# Side-chain swaps in a nanobody designed against a DUF1486 family protein

Target, a DUF1486 family protein: MTDYAERVHEYYDAVDADRIDDLLDLFADDVVYDRPGQPPIEGKAELEAFYREGRPLEDGSHTVHDVLVDGSRAAVRGTFSGVQDGEDVEFGFADVHVFEDGRIAERYTYTDRDTV

Starting binder, a nanobody (VHH): EVQLQASGGGFVQPGGSLRLSCAASGATFGNPNIGWFRQAPGKEREFVSAIVEFYVPSHYYADSVKGRFTISRDNSKNTVYLQMNSLRAEDTATYYCAWGNFFGGKIVPAYWGQGTQVTVSS

Structure prediction before any mutation:
Amino acid sequence: MTDYAERVHEYYDAVDADRIDDLLDLFADDVVYDRPGQPPIEGKAELEAFYREGRPLEDGSHTVHDVLVDGSRAAVRGTFSGVQDGEDVEFGFADVHVFEDGRIAERYTYTDRDTV
Amino acid sequence: EVQLQASGGGFVQPGGSLRLSCAASGATFGNPNIGWFRQAPGKEREFVSAIVEFYVPSHYYADSVKGRFTISRDNSKNTVYLQMNSLRAEDTATYYCAWGNFFGGKIVPAYWGQGTQVTVSS
Repeated sequence: MTDYAERVHEYYDAVDADRIDDLLDLFADDVVYDRPGQPPIEGKAELEAFYREGRPLEDGSHTVHDVLVDGSRAAVRGTFSGVQDGEDVEFGFADVHVFEDGRIAERYTYTDRDTV
Repeated sequence: EVQLQASGGGFVQPGGSLRLSCAASGATFGNPNIGWFRQAPGKEREFVSAIVEFYVPSHYYADSVKGRFTISRDNSKNTVYLQMNSLRAEDTATYYCAWGNFFGGKIVPAYWGQGTQVTVSS
């Protein structure tokens, strides 16, 4: 039995530690990552480029406040602290992770800002 | 789908200024990341500037335009501007705005607006 709450914590631990290979292993090959205002990131090759080169965030730390699991879906509420363009940033976020075969097949991110 | 409408091109003397506009419309819930690119005749299209709205606005510039060009956004009009000051003959190009994902410090375009011509000449 897969513990999706544990998988969710593994995601945030890996991204905060900049363990990109471990992070990528959590995702399905045909992953879709959708964020407001942007075209979706599709497939592991694009996802790898995003995490290695495309994220404008540095020195990030995620604090997970809630993980709610229903079937193969996990919703997360948390706070992010980090650096964007040389400035300290802190914001609330919600993520939805959709699992297939124990891997993240869809991911959606929302924040408490007017822009994302 | 996102639609982009670029405008503001024209003829200007060296040292002059122009402001380009990129109006974005269509179904999005956030502010789109918008980049400006330019293409001179016989050259490859090159990155000029981008505004990235991940959590706070970030502004990016190609080395060749830093200090002369300023990118900004007016959210009330859903429009991104490129203020081009101290223009030089080598800035002559067709300028395009684009919507896309941010990889490697530049926008990877998913959609291009129509170009607007900028000509800097005596």

The site consisted mostly of target loops, flanked by helix and strand residues. In the starting design, the binder's CDR1 met target Q38, while CDR2 lay against target P56, L57, Q84, F91 and their neighbours. CDR3 extended from the target loop spanning R35 to P39 across to the helix bearing A49 and F50. Residues are numbered sequentially along each chain, without an antibody numbering scheme.

All structures and outcomes described here were computed, and none was measured in an assay.

## 1. F29->L

Binder F29, in CDR1, only grazed target P36. Swapping it for leucine left predicted affinity about the same. L29 rested more fully against that proline, but the closer fit may have been too minor to matter, and F29 was retained.

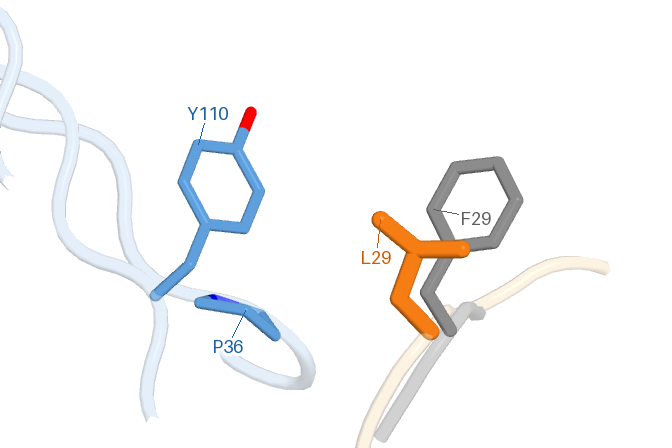
Binder F29->L near target P36 and Y110, with the old side chain in gray, the new one in orange and target residues in blue. Each close-up shows one of several predicted models, with close polar atoms joined by dashes; a bond that most other predictions lack is treated as absent in the text.

## 2. F103->N

In CDR3, binder F103 lay against A49 and F50 of the target helix. The predicted effect of asparagine here was negative, and the swap was dropped. The variant could not be placed reliably on the target. A small polar amide was probably a poor substitute for a hydrophobic group on this nonpolar patch.

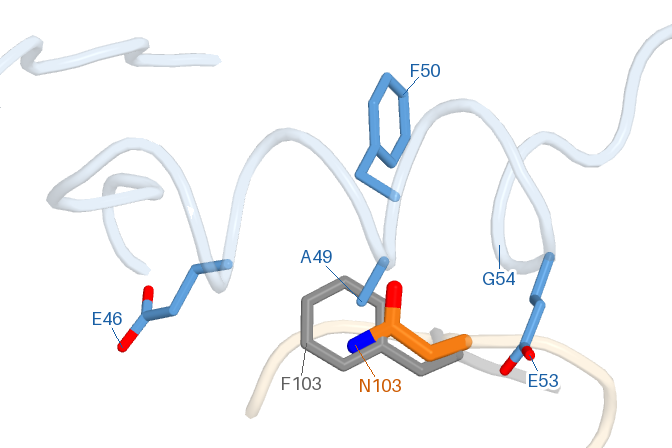
Binder F103->N with target E46, A49, F50, E53 and G54.

## 3. E53->K

This swap reversed the charge of binder E53, a CDR2 residue with no persistent target contact. Predicted affinity decreased sharply, so glutamate stayed. No dependable binding arrangement emerged, and the contacts did not explain the loss. An influence on CDR2 shape or local charge balance was possible.

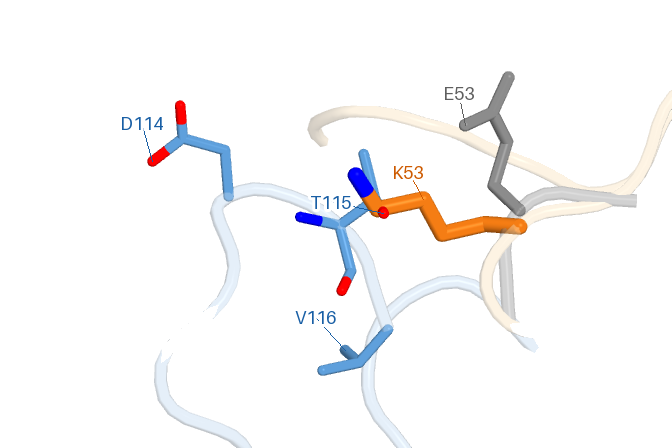
Binder E53->K, overlaid on the earlier design's pose, with target D114, T115 and V116.

## 4. F29->W + F54->Y + F103->Y

Three binder phenylalanines were swapped for other aromatics. F29 had brushed target P36, F54 in CDR2 had covered target P56 and L57, and F103 had met target A49 and F50. The predicted effect was neutral, and none of the swaps was kept.

Binder W29 lay against target P36 and Y110, while both tyrosines preserved the earlier contacts. Retaining the rings probably conserved the packing, although opposing effects could have cancelled.

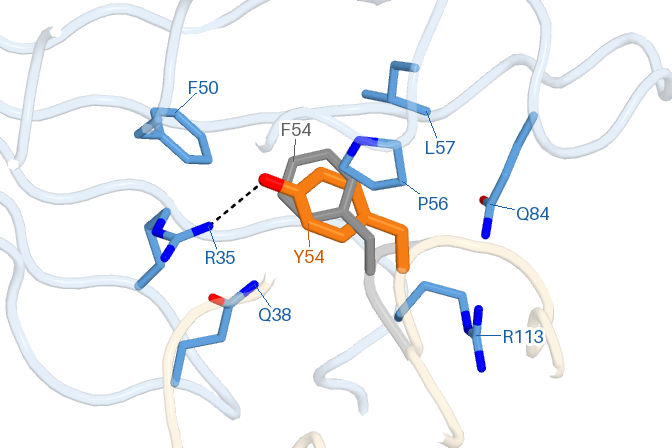
Binder F54->Y among target R35, Q38, F50, P56, L57, Q84 and R113.

## 5. N33->R

Binder N33, in CDR1, sat against target Q38 and hydrogen-bonded to it. With arginine in its place, predicted affinity decreased greatly, and N33 was retained. The variant's position on the target was uncertain. A long, charged side chain may have been unable to fit where the short amide had bonded at close range.

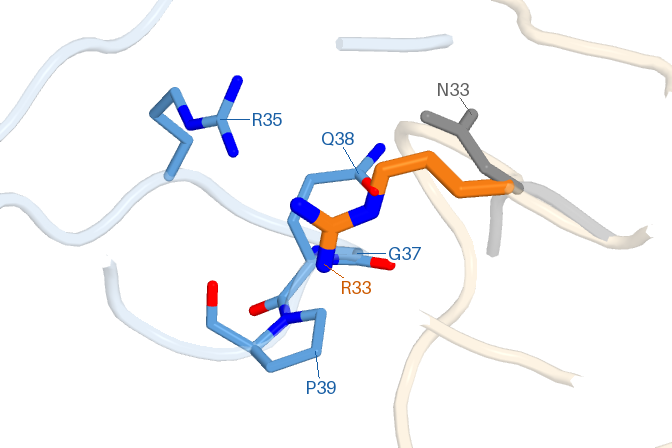
Binder N33->R, superimposed on the earlier design's pose, with target R35, G37, Q38 and P39.

## 6. Y55->F

The ring of binder Y55, in CDR2, contacted target L57, F91 and T111, and its backbone hydrogen-bonded to target Q84 and R113. Removing the hydroxyl left predicted affinity essentially unchanged. F55 kept all of these interactions, suggesting that the ring and backbone did the work in this design. The swap was not adopted.

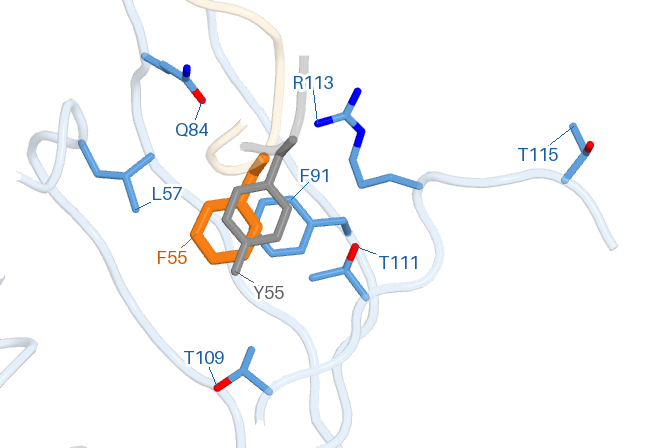
Binder Y55->F with target L57, Q84, F91, T109, T111, R113 and T115.

## 7. N31->D + S58->E + F102->I

This trial altered each CDR. Binder N31 had lightly touched target G37 and Q38, binder S58 had hydrogen-bonded to target Q84, and binder F102 had rested on target G54. Together the swaps had a negative predicted effect and were discarded.

Binder D31 came close to target D114. Binder E58 lay against target Q84 and D85 without the serine's hydrogen bond, and binder I102 only skimmed target F50 and G54. Repulsion between carboxylates was a plausible cause, but no single swap could be blamed.

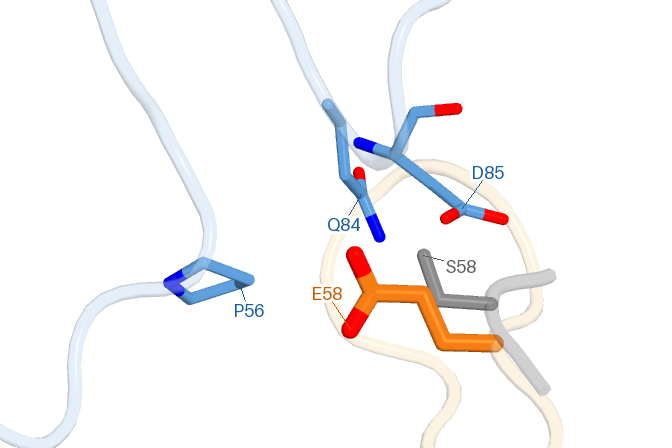
Binder S58->E beside target P56, Q84 and D85.

## 8. F102->N

Asparagine replaced binder F102, whose ring had lain over target G54. Predicted affinity showed no clear change, and the starting design remained the best design so far. N102 hydrogen-bonded to the backbone of target G54, while binder Y55 lost its backbone hydrogen bond to target R113. Gains and losses may have balanced, and a ring appeared dispensable here.

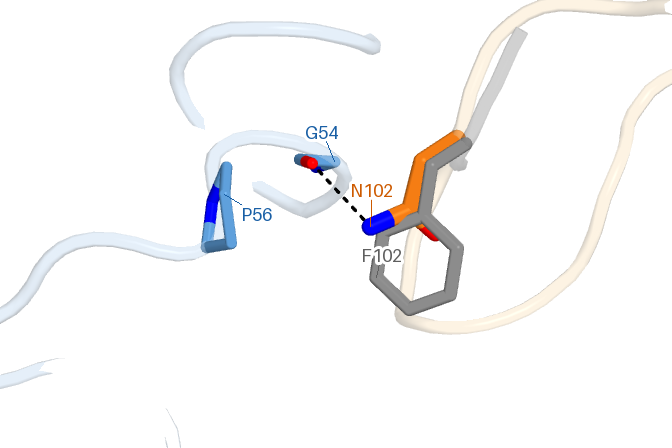
Binder F102->N beside target G54 and P56.

## 9. F54->T

Binder F54 had covered target P56 and L57. Threonine at this position decreased predicted affinity and was not kept. The modelled complex was too uncertain to assign new contacts. The short, partly polar side chain probably could not reproduce the broad hydrophobic face that the ring offered to proline and leucine.

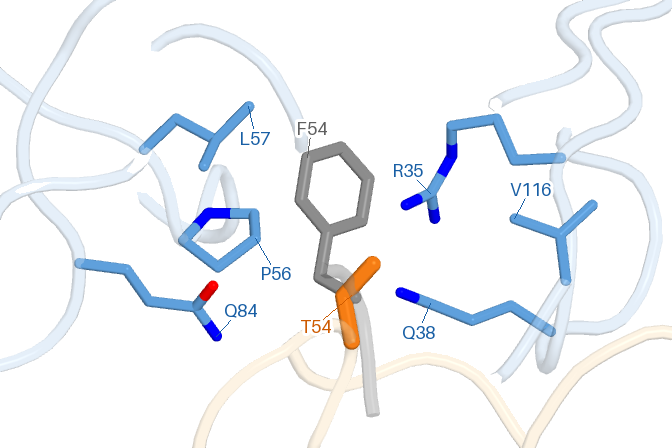
Binder F54->T with target R35, Q38, P56, L57, Q84 and V116.

## 10. F103->L

Binder F103, which contacted target A49 and F50, was swapped for leucine. The predicted effect was positive, and this variant became the best design so far.

L103 nestled against target I41, E46 and F50. Next to it, binder G104 and G105 gained backbone-to-backbone hydrogen bonds with target A49 and E53, respectively. Leucine probably preserved the hydrophobic contact that asparagine could not supply, while its smaller bulk let CDR3 settle against the helix.

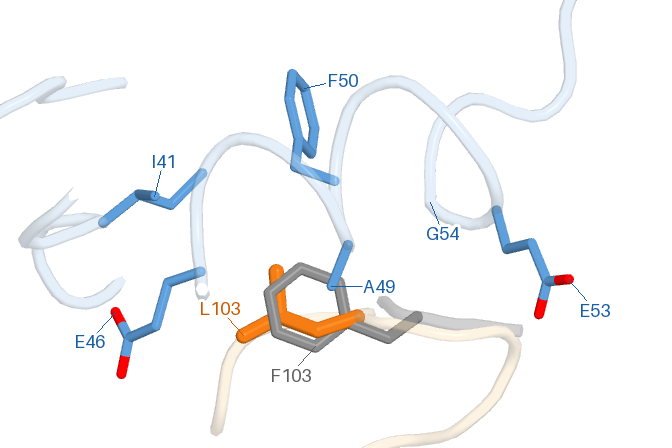
Binder F103->L among target I41, E46, A49, F50, E53 and G54.

## 11. N31->G + G100->D + G105->F

In the design carrying L103, binder N31 contacted target T115 and made a backbone hydrogen bond to target Q38. In CDR3, binder G100 grazed target Q38 and P39, and binder G105 shared a backbone hydrogen bond with target E53. The three swaps produced a large decrease in predicted affinity and were rejected.

No reliable placement was obtained. Adding side chains at the two glycines may have crowded or reshaped CDR3, and a new glycine may have loosened CDR1, but these effects could not be separated.

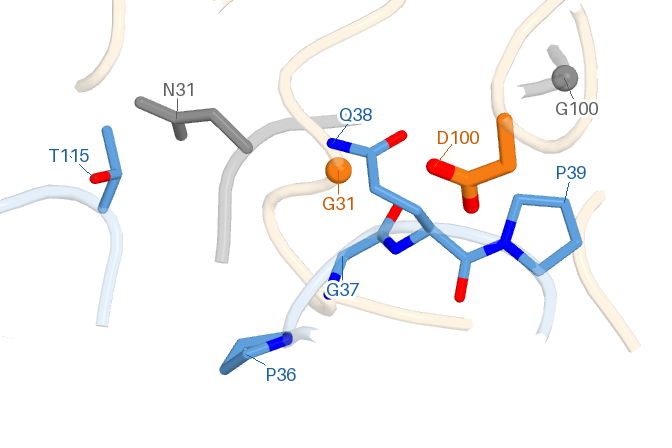
Binder N31->G + G100->D, overlaid on the earlier design's pose, with target P36, G37, Q38, P39 and T115.

## 12. T28->S + V56->N + W99->M

Binder T28, in CDR1, had no lasting target contact. Binder V56, in CDR2, touched target Q84 and V89 and hydrogen-bonded to that glutamine through its backbone. Binder W99, in CDR3, lay along target G37, Q38 and P39 and hydrogen-bonded to the G37 backbone. Predicted affinity increased, and all three swaps were carried forward alongside L103.

Binder S28 still made no lasting contact, N56 kept only the backbone bond, and M99 touched only target P39. Elsewhere, binder Y55 exchanged its packing against target L57 and T111 for target R113, and binder S58 gained contact with target P56. Replacing the rigid tryptophan with flexible methionine might have let the loops reseat, but the gain could not be assigned to any one swap.

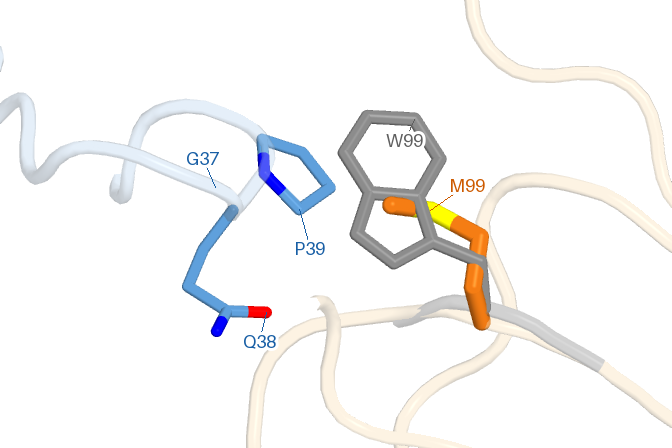
Binder W99->M beside target G37, Q38 and P39.

## 13. G30->N + Y55->L + G105->L

Binder G30, in CDR1, skimmed target P36 and G37. Binder Y55 now lay against target F91 and R113, hydrogen-bonding to target D112 and, through its backbone, to R113. Binder G105 was still bonded to the backbone of target E53. The predicted effect of the swaps was strongly negative, and they were dropped.

The binder shifted on the target. Its N30 found no steady partner, L55 contacted target F91, T111 and R113 without the tyrosine's hydrogen bonds, and L105 kept a backbone bond to target E53. New hydrogen bonds joined the binder's E53 backbone to target Q38 and binder H59 to target D85. However, binder F29 lost a backbone bond with target G37, and binder N33 lost its packing and backbone bond with target Q38. Weaker anchoring of CDR1 and CDR2 probably outweighed the gains, though the responsible swap was unclear.

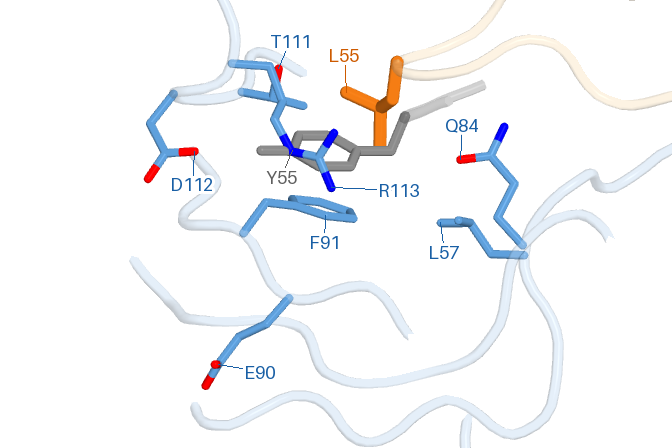
Binder Y55->L with target L57, Q84, E90, F91, T111, D112 and R113.

## 14. L103->F

This trial restored phenylalanine in place of binder L103, which by then contacted target I41, E46, A49 and F50. Predicted affinity decreased steeply, so leucine stayed.

F103 reached the same target residues. Yet binder G104 lost its backbone bond with target A49, binder N101 lost a hydrogen bond to the backbone of target P40, and binder S58 lost contact with target P56. As trial 10 had suggested, the larger ring seemed to keep neighbouring residues from seating closely.

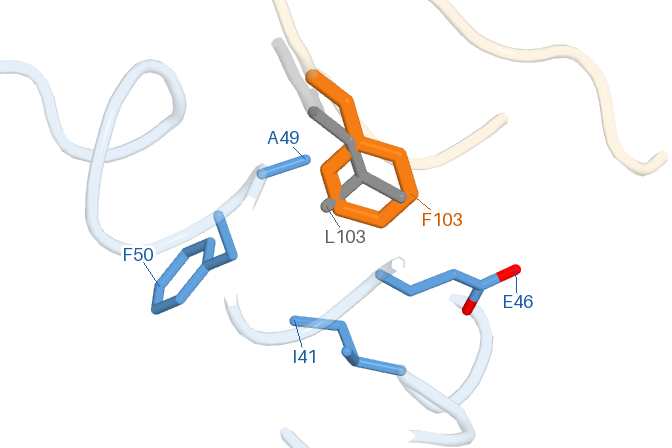
Binder L103->F with target I41, E46, A49 and F50.

## 15. G104->Q

The backbone of binder G104 hydrogen-bonded with that of target A49. Introducing glutamine had a negative predicted effect, and glycine was retained. Q104 leaned on target A49 instead of forming that bond, and binder L103 lost contact with target I41. The added side chain likely obstructed the close approach of CDR3 to the helix.

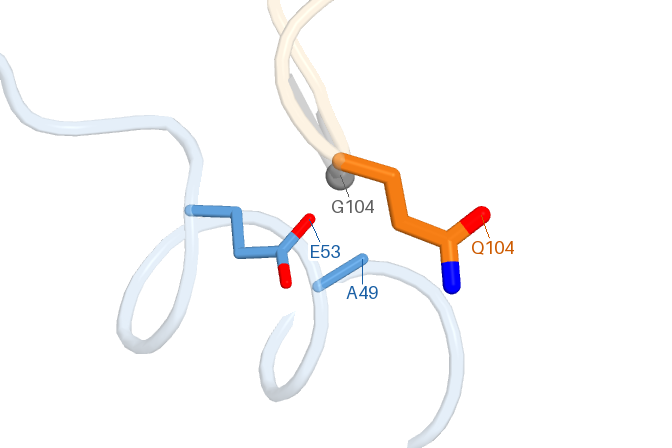
Binder G104->Q beside target A49 and E53.

## 16. P32->D + F54->W + Y55->L

Binder P32, in CDR1, made glancing contact with target G37 and Q38. Binder F54 lay against target F50, R55, P56 and L57, while binder Y55 engaged target F91, D112 and R113. A large decrease in predicted affinity followed the swaps, and the best design so far was unchanged.

The variant had no well-defined binding position. Aspartate may have cost CDR1 its rigidity, tryptophan may have been too bulky, and leucine could not hydrogen-bond through its side chain. Y55->L also featured in trial 13 but was never tested alone.

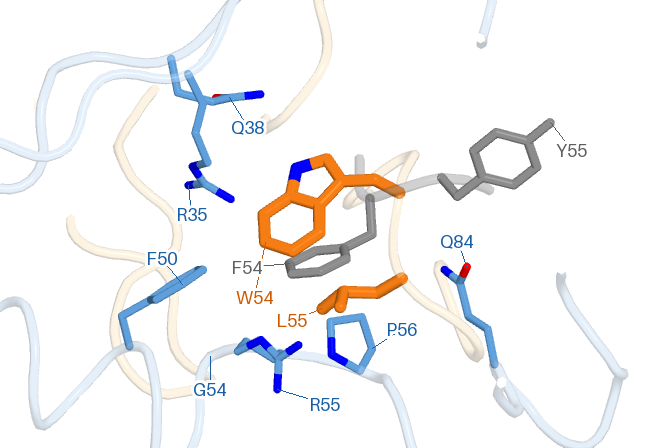
Binder F54->W + Y55->L, superimposed on the earlier design's pose, with target R35, Q38, F50, G54, R55, P56 and Q84.

## 17. L103->E

Glutamate replaced binder L103, which had been seated among target I41, E46, A49 and F50. The predicted effect was strongly negative, and the swap was rejected. New contacts could not be assigned with confidence. A carboxylate would probably be costly to bury on this largely nonpolar patch and could also be repelled by target E46.

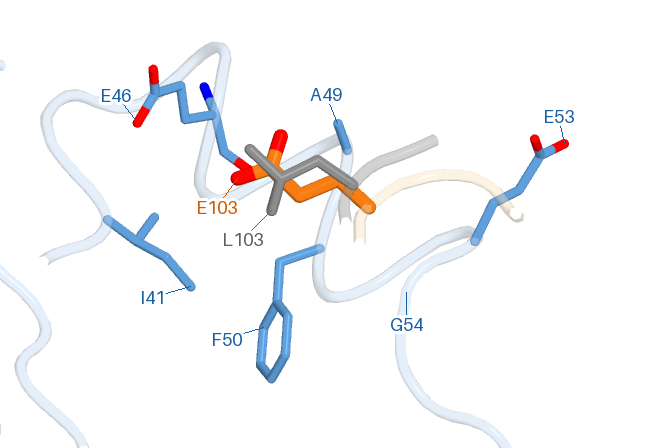
Binder L103->E, overlaid on the earlier design's pose, with target I41, E46, A49, F50, E53 and G54.

## The final design and what the predictions favored

The best design overall came from trial 12: EVQLQASGGGFVQPGGSLRLSCAASGASFGNPNIGWFRQAPGKEREFVSAIVEFYNPSHYYADSVKGRFTISRDNSKNTVYLQMNSLRAEDTATYYCAMGNFLGGKIVPAYWGQGTQVTVSS

It carried T28->S + V56->N + W99->M + F103->L. Its predicted affinity was far higher than that of the starting design, and confidence in its modelled interface was moderate.

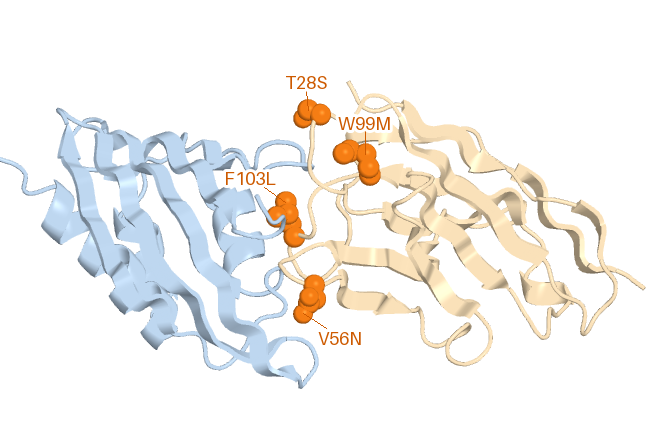
The whole final complex, with the target in pale blue, the binder in pale orange and side chains that differ from the start as orange spheres.

At the target helix, the predictions favored a medium-sized hydrophobic side chain at binder position 103. Leucine outperformed phenylalanine in two backgrounds, whereas asparagine and glutamate were disfavored. Binder G104 and G105 supplied backbone hydrogen bonds beside it, with direct support for glycine only at 104. Position 102 accepted either phenylalanine or asparagine.

Along the target loop from R35 to I41, the modelled interface relied on hydrogen bonds from binder N33, N101 and the CDR1 backbone, with binder M99 against target P39. The short amide at 33 was strongly preferred to arginine. N101 was never varied, and S28, N56 and M99 were supported only as a set.

In CDR2, the predictions favored phenylalanine over threonine at binder position 54, against target P56 and L57. At binder position 55, facing target F91, tyrosine and phenylalanine performed alike in the starting design. Binder S58 offered a small hydrogen-bonding group to target Q84 and D85. The predictions argued against lysine at binder position 53, against added bulk where CDR3 met the helix and, more tentatively, against acidic side chains near target D85 and D114.